# Mutating a minibinder against a SWIM zinc finger protein

The target was the SWIM zinc finger domain protein of Solobacterium moorei.

Target sequence: MGLLELASTRSIYRGLSYYRSGAVLSASFDNKHTITAKVKGSNCEKYDVRIDLDNPRKCKCTCPHAQSRNYCKHMVAVYFYIHPFLADFKYRIIMDVLREDTKRKQDEYESIKRQVMAMSIDELRNYVINSMIEENYHNQGYDDYEDETDMELYDLFWEDKE

Starting binder: MKKFKKKLKKNGELKGPFEKFMLFMMEDVYKKFPEIDDDPELMFEMYKKNKKIMKKLFKLYKKQ

Computed backbone of the complex, before any changes:
Amino acid sequence: MGLLELASTRSIYRGLSYYRSGAVLSASFDNKHTITAKVKGSNCEKYDVRIDLDNPRKCKCTCPHAQSRNYCKHMVAVYFYIHPFLADFKYRIIMDVLREDTKRKQDEYESIKRQVMAMSIDELRNYVINSMIEENYHNQGYDDYEDETDMELYDLFWEDKE
Amino acid sequence: MKKFKKKLKKNGELKGPFEKFMLFMMEDVYKKFPEIDDDPELMFEMYKKNKKIMKKLFKLYKKQ
């Protein structure tokens, strides 16, 4: 079981984004299976990273996230740095999913637009009134406990929160 | 990988230690993501696209 199988989905997507943005500043092979690297973090910080292709539990990073025995995005970025074929392949898959999602959202918008443009003024007014009633009911606290599992792939890939 | 290796041989790309390094690094990927092997044209394009980066990595690898 390798580093990518043990790292969280969040760390994988953030790591790929870091690699593609050039965050891996330098790397060297200590041996065939061990790589030492420097990775740029947020706020101009630089982290010392080591990955082990044979034993992911030997991976290390000086970032705060790795101090909690997690496989951080910086380790994943180094992994993609030495596996550019995989990085390119996964990036293409992500872009295809994003394009399909964008197309689907545009189609939904055009469908809704056609429905709204076909409504009479009375139908529009009733729709707006009902929507405002529904919104008031919904805002009575039902959304207070949503978790991060609903985070879209776009937000995971493009946002730099570390 | 069989289809990709055949395409590389057809184009004369399986010659030296660098190309063997390239295949070594790609074989690990295909063990984990066998769906890539279903599209050998994509694999060959990725190989060509990343060749310059892999030459840089090969120089680093050889220092060991």
């Amino acid at each position: 079981m390798g580093l990518l199988e043990l790292a969280s989905t969040r760390s994988i997507y953030r790591g790929l984004s870091y690699y593609r943005s050039g965050a891996v500043l330098s790397a060297s092979f200590d041996n065939k299976h061990t790589i030492t690297a420097k990775v740029k973090g947020s706020n101009c910080e630089k982290y010392d990273v080591r990955i082990d292709l044979d034993n992911p539990r030997k991976c290390k990073c000086t970032c705060p996230h790795a101090q909690s025995r997690n496989y951080c995005k910086h380790m994943v970025a180094v992994y993609f740095y030495i596996h550019p074929f995989l990085a390119d392949f996964k990036y293409r898959i992500i872009m295809d999913v994003l394009r399909e999602d964008t197309k689907r959202k545009q189609d939904e918008y055009e469908s809704i637009k056609r429905q709204v443009m076909a409504m009479s003024i009375d139908e529009l007014r009733n729709y707006v009134i009902n929507s405002m009633i529904e919104e008031n009911y919904h805002n009575q606290g039902y959304d207070d406990y949503e978790d991060e599992t609903d985070m879209e792939l776009y937000d995971l890939f493009w946002e730099d929160k570390e | 990988m069989k289809k990709f290796k055949k395409k590389l041989k057809k184009n004369g790309e399986l010659k030296g230690p660098f190309e063997k390094f390239m295949l070594f690094m790609m074989e690990d990927v295909y063990k984990k993501f066998p769906e890539i092997d279903d599209d050998p044209e994509l694999m060959f394009e990725m190989y060509k696209k990343n060749k310059k980066i892999m030459k840089k990595l090969f120089k680093l690898y050889k220092k060991q």

All structures and effects described here are unverified predictions from a structural model, not measurements.

## Binder helix 2 beside target I82 and F85

Against the target, the M25L variant was predicted to perform worse than its parent, the starting binder. M25 had only grazed target I82, yet with leucine there the model could not place the binder reliably. So faint a contact does not explain the loss.

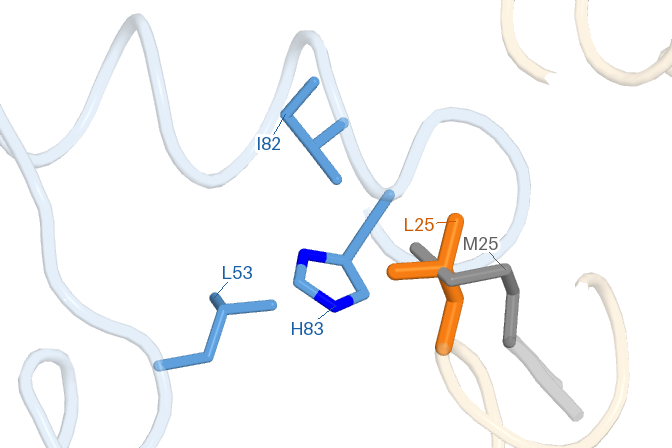
M25L near target L53, I82 and H83, with the old side chain gray, the new one orange and target residues blue. Dashes in these pictures mark polar contacts in a single prediction; some don't hold up in repeat predictions, and the text doesn't count them.

As a variant of the same parent, M25H was a stronger predicted binder. H25 packed against target F85, plausibly because a flat ring suits an aromatic neighbor. Binder M46 also reached F85, and binder F33 gained target F89 and I93. This variant became the parent.

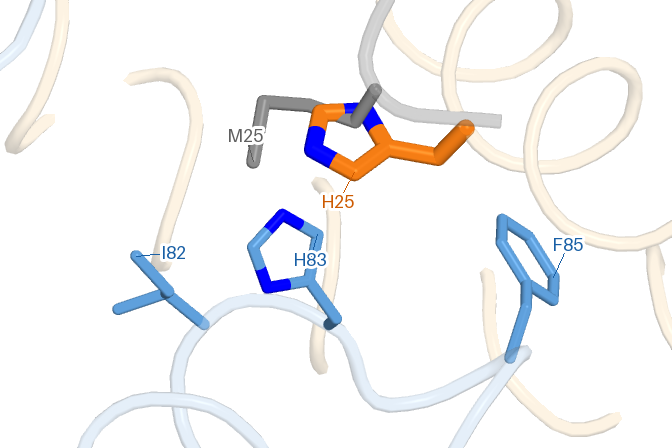
M25H beside target I82, H83 and F85.

## Around target F85, L86 and F89

When V29I, K32E, Y47E and N50A were applied together, predicted binding fell sharply, and no reliable complex emerged. In the parent, V29 had packed against target F85, L86 and F89, K32 had hydrogen-bonded to target Y79, and Y47 had brushed F85. N50 had hydrogen-bonded to target D88, which an alanine side chain cannot do, though no single mutation could be blamed.

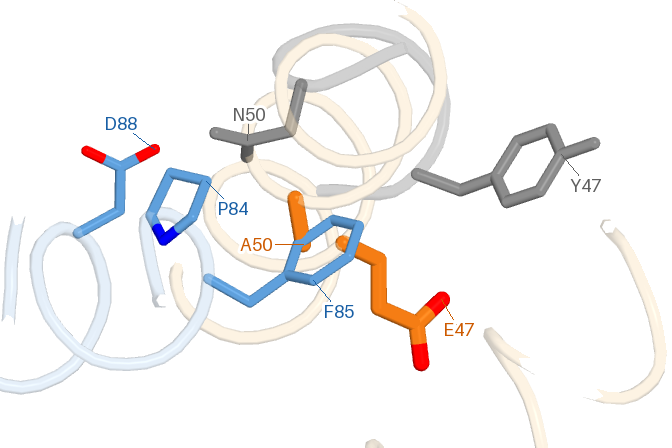
Y47E and N50A, overlaid on the parent's pose, with target P84, F85 and D88.

The predicted verdict on F33Y was much poorer binding. F33, in a binder loop, had nestled against target L86, F89 and I93, whereas the tyrosine variant found no dependable position. The added hydroxyl was probably hard to accommodate among these nonpolar side chains.

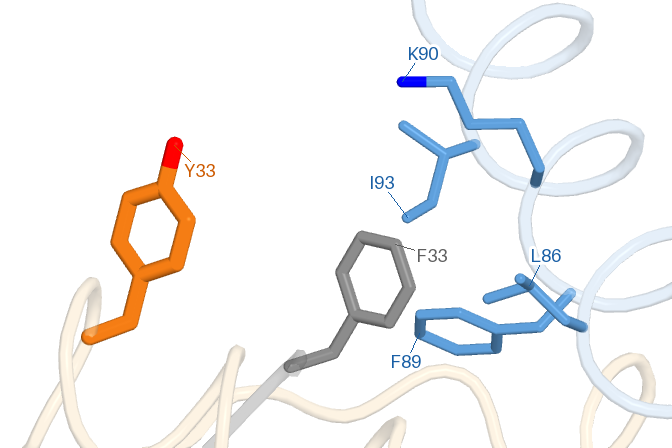
F33Y, overlaid on the parent's pose, with target L86, F89, K90 and I93.

The variant combining M22Y, K49R, N50F and Q64N was predicted to bind far less strongly than the parent. Binder M22 had touched target F85, K49 had formed a salt bridge with target D88, N50 had hydrogen-bonded to D88, and Q64 to the backbone of target K32. The binder now docked elsewhere, with F50 against target Y109, I112 and V116 and R49 against target S131, while Y22 and N64 made no lasting contact. New hydrophobic contacts evidently need not mean a better design.

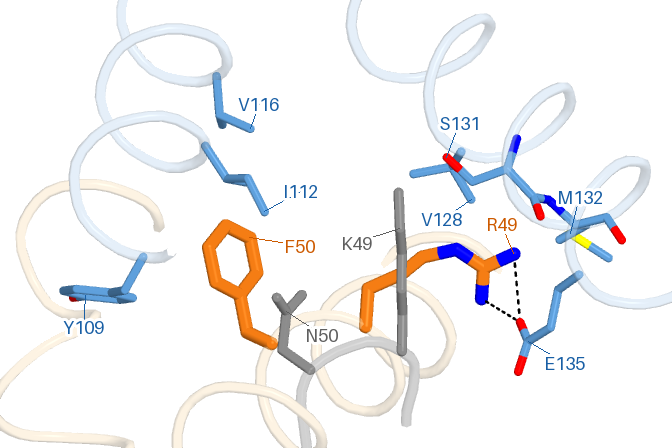
N50F and K49R, with the parent overlaid on the new pose, near target Y109, I112, V116, S131 and M132.

With F18L, V29L, I53P and Y61W, the complex was expected to form more readily. Binder position 18 had no stable target contact before or after. L29 kept target F85 and L86 but lost F89, P53 rested on target P84 as isoleucine had, and W61 touched target F29 and K32 more lightly than tyrosine. Binder N50 added packing against target D88, binder L57 traded target Y81 for F29, and binder F33 lost target I93. These shifts did not clearly explain the gain, but all four mutations were carried forward.

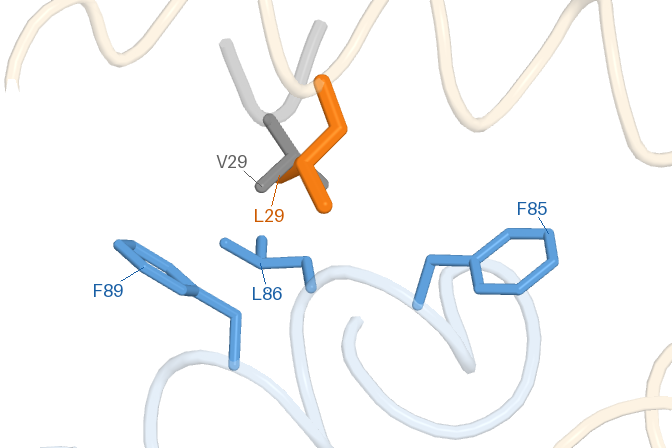
V29L beside target F85, L86 and F89.

Against the target, the variant with M26E, F33L, E35S and M54L was predicted to perform far worse than the new parent, and its placement was uncertain. Binder M26 had packed against target F85, F33 against target L86 and F89, and M54 against target P84 and F85, while E35 had no regular partner. A charge beside F85 and a smaller side chain at position 33 were both plausible causes.

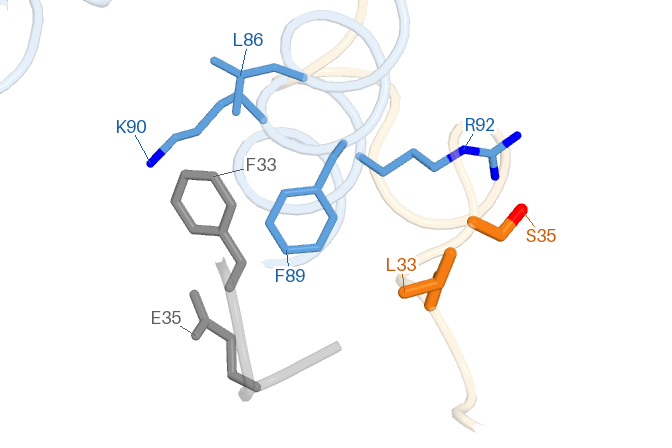
F33L and E35S, overlaid on the parent's pose, with target L86, F89, K90 and R92.

## Binder helix 4, from target P84 to F29

As a variant of the parent, M54K with L60E was a much weaker predicted binder, lacking a credible docking position. Binder M54 had covered target P84 and F85, and L60 had leaned on target F29. Charged groups are costly to strip of water, which likely made them a poor match for these surfaces.

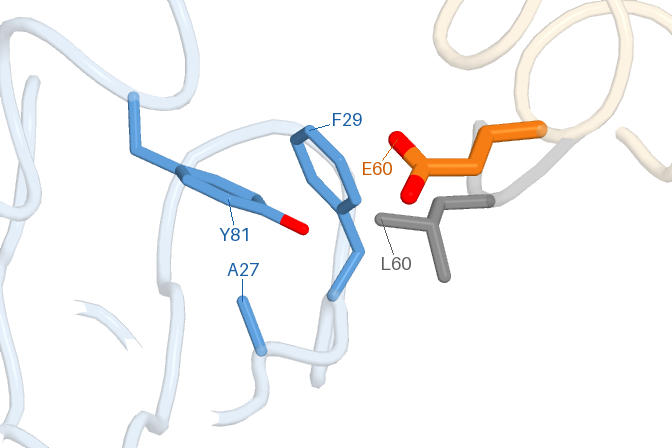
L60E, overlaid on the parent's pose, with target A27, F29 and Y81.

When L42A, N50L, M54N and Q64L were applied, computed binding dropped steeply, and the model settled on no complex. Binder L42 had only skimmed target R92, and Q64 had lain against target F29 and K32. Leucine at position 50 could not hydrogen-bond to target D88, and asparagine at 54 was short and polar for target P84 and F85. Either mismatch may have contributed.

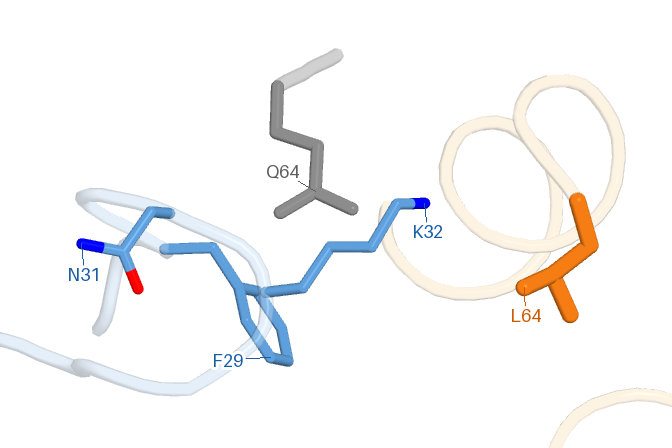
Q64L, overlaid on the parent's pose, with target F29, N31 and K32.

For L60A, the predicted verdict was greatly worsened binding. Leucine had packed against target F29, which alanine hardly reached, although binder W61 gained packing against target K32. Reduced coverage of F29 may have mattered in this particular parent.

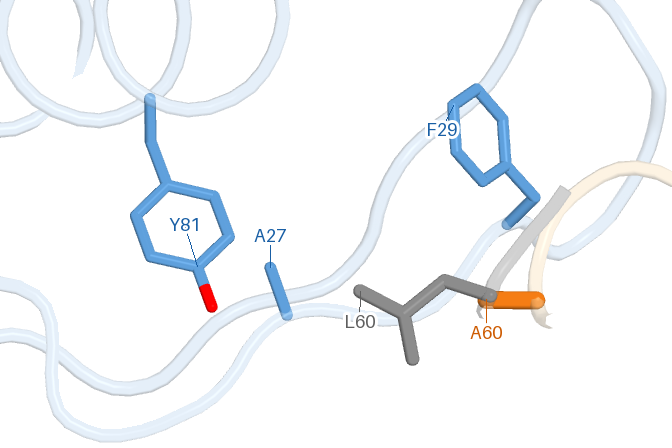
L60A beside target A27, F29 and Y81.

The variant pairing N50V with L57W was predicted to bind far less strongly than the parent, with no trustworthy placement. Binder L57 had fitted among target F29, I82 and P84, where tryptophan may have been too bulky. Valine also gave up N50's hydrogen bond to target D88, so the causes could not be separated.

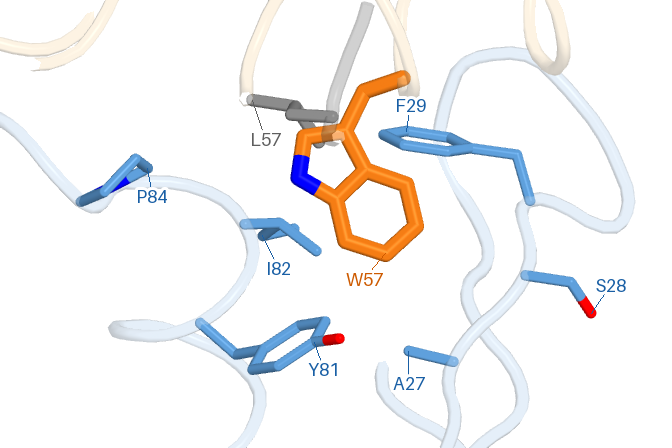
L57W among target A27, S28, F29, Y81, I82 and P84.

## Binder helix 4 at target R92 and F29

After Y47W and K49D, the complex was expected to form more readily. Binder position 47 only brushed target F85 with either ring. In this parent, K49 had sat near the like charges of target R20 and R92, whereas D49 formed a salt bridge with R92, despite lying close to the negative target D88. The charge reversal was the likelier cause, though it was not tested alone. Both mutations entered the parent.

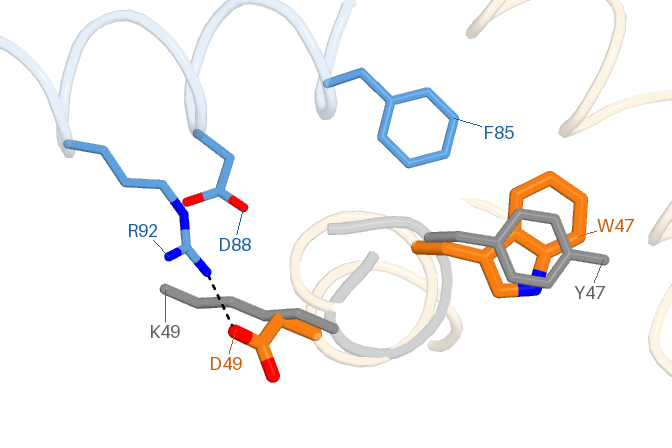
K49D and Y47W near target F85, D88 and R92.

Against the target, L60A was now predicted to perform on par with the parent. Leucine had packed against target A27 and F29, and alanine just grazed them. The local contacts did not explain why a mutation so costly before was tolerated here, though the new salt bridge may have made the complex more forgiving. The parent kept L60.

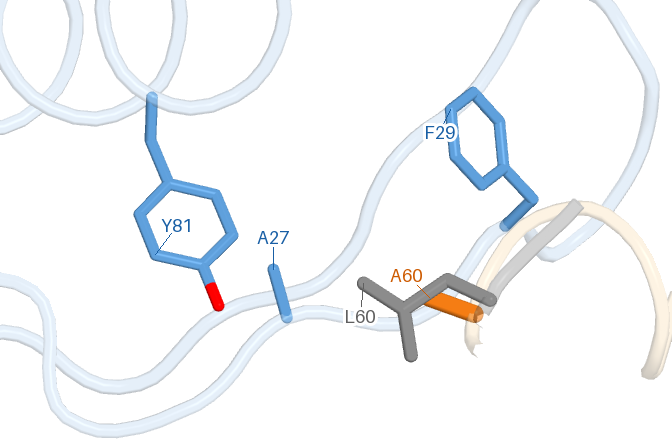
L60A near target A27, F29 and Y81.

## The F85 and F89 patch and its rim

As a variant of the parent, the combination of L29I, F33L, I36V and N50S was a weaker predicted binder. I29 retained target F85 and L86, and V36 retained target F89. However, L33 lost target L86, and S50 lost target P84 and the hydrogen bond to target D88. Binder L42 also left target R92, and binder M46 left F85. The smaller side chains probably loosened the fit.

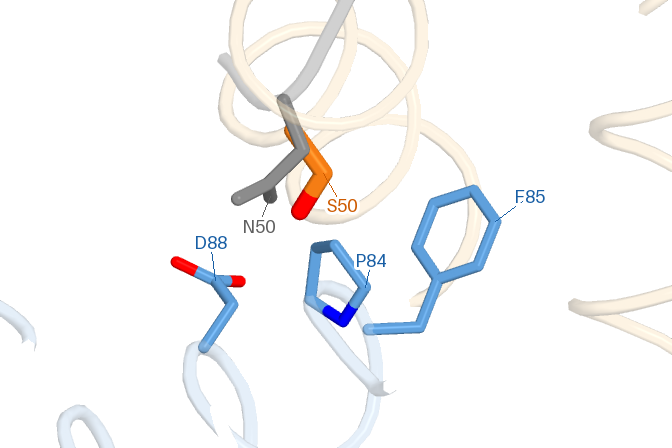
N50S beside target P84, F85 and D88.

When M26F was applied, predicted binding stayed flat. Phenylalanine packed against target F85 as methionine had, while binder M46 lost its contact there. Either nonpolar side chain seemed adequate, and the parent kept M26.

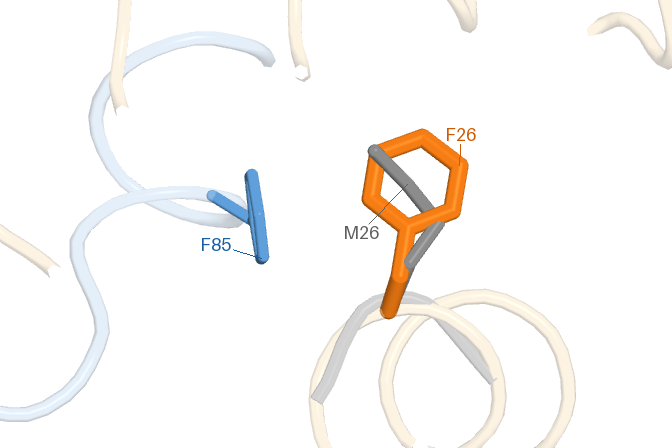
M26F beside target F85.

For M26F combined with D49F, M54Y and L60F, the predicted verdict was far poorer binding, with no convincing complex. Since M26F alone had been tolerated, suspicion fell on its companions. F49 could not form a salt bridge with target R92, and rings at binder positions 54 and 60 may have crowded target P84 and F85 or A27 and F29.

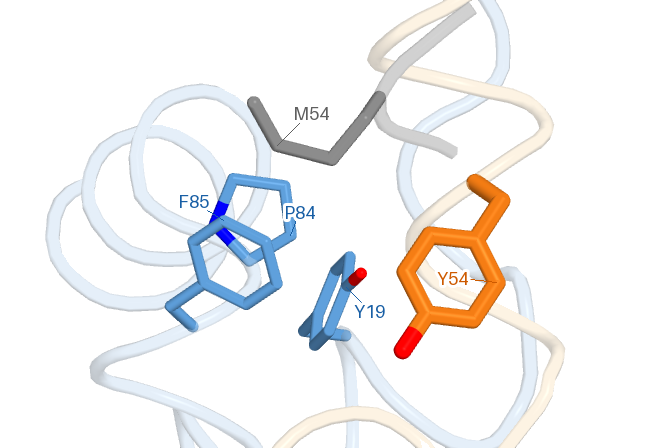
M54Y, overlaid on the parent's pose, with target Y19, P84 and F85.

## The whole interface

The best design carried F18L, M25H, V29L, Y47W, K49D, I53P and Y61W. It was predicted to bind far better than the starting binder, with a confidently modelled interface.

Final binder: MKKFKKKLKKNGELKGPLEKFMLFHMEDLYKKFPEIDDDPELMFEMWKDNKKPMKKLFKLWKKQ

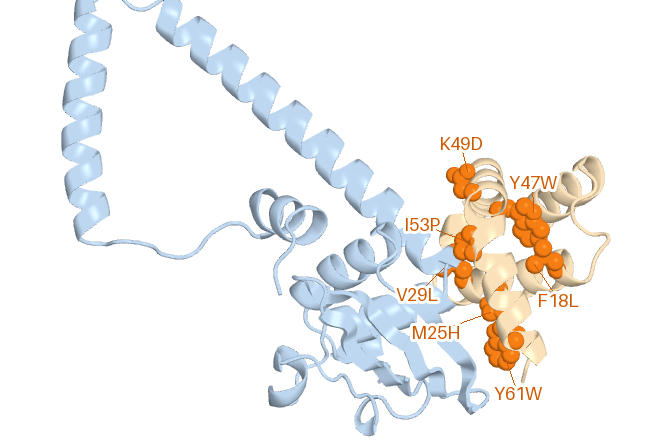
The final complex, with the target pale blue, the binder pale orange and side chains changed from the start as orange spheres.

## What this target wants

The predictions favor nonpolar coverage of target P84, F85, L86 and F89. Binder M22, H25, M26, L29, M46 and M54 surrounded F85, while F33 and I36 covered F89 and P53 met P84. Histidine was preferred at position 25, methionine or phenylalanine served at 26, and 33 did best as phenylalanine. Binder L57, L60, W61 and Q64 extended the interface to target F29, although the need for L60 depended on the parent.

At the polar rim, the predictions favor asparagine at binder position 50 to hydrogen-bond with target D88, and acidic residues at 45 and 49 to form salt bridges with target R92.

They disfavor leucine at binder position 25 and tyrosine at 33. Charges facing the target's aromatic rings, extra bulk at 57, and any replacement of N50 or M54 also look risky, but these appeared only in combinations, so their individual costs remain uncertain.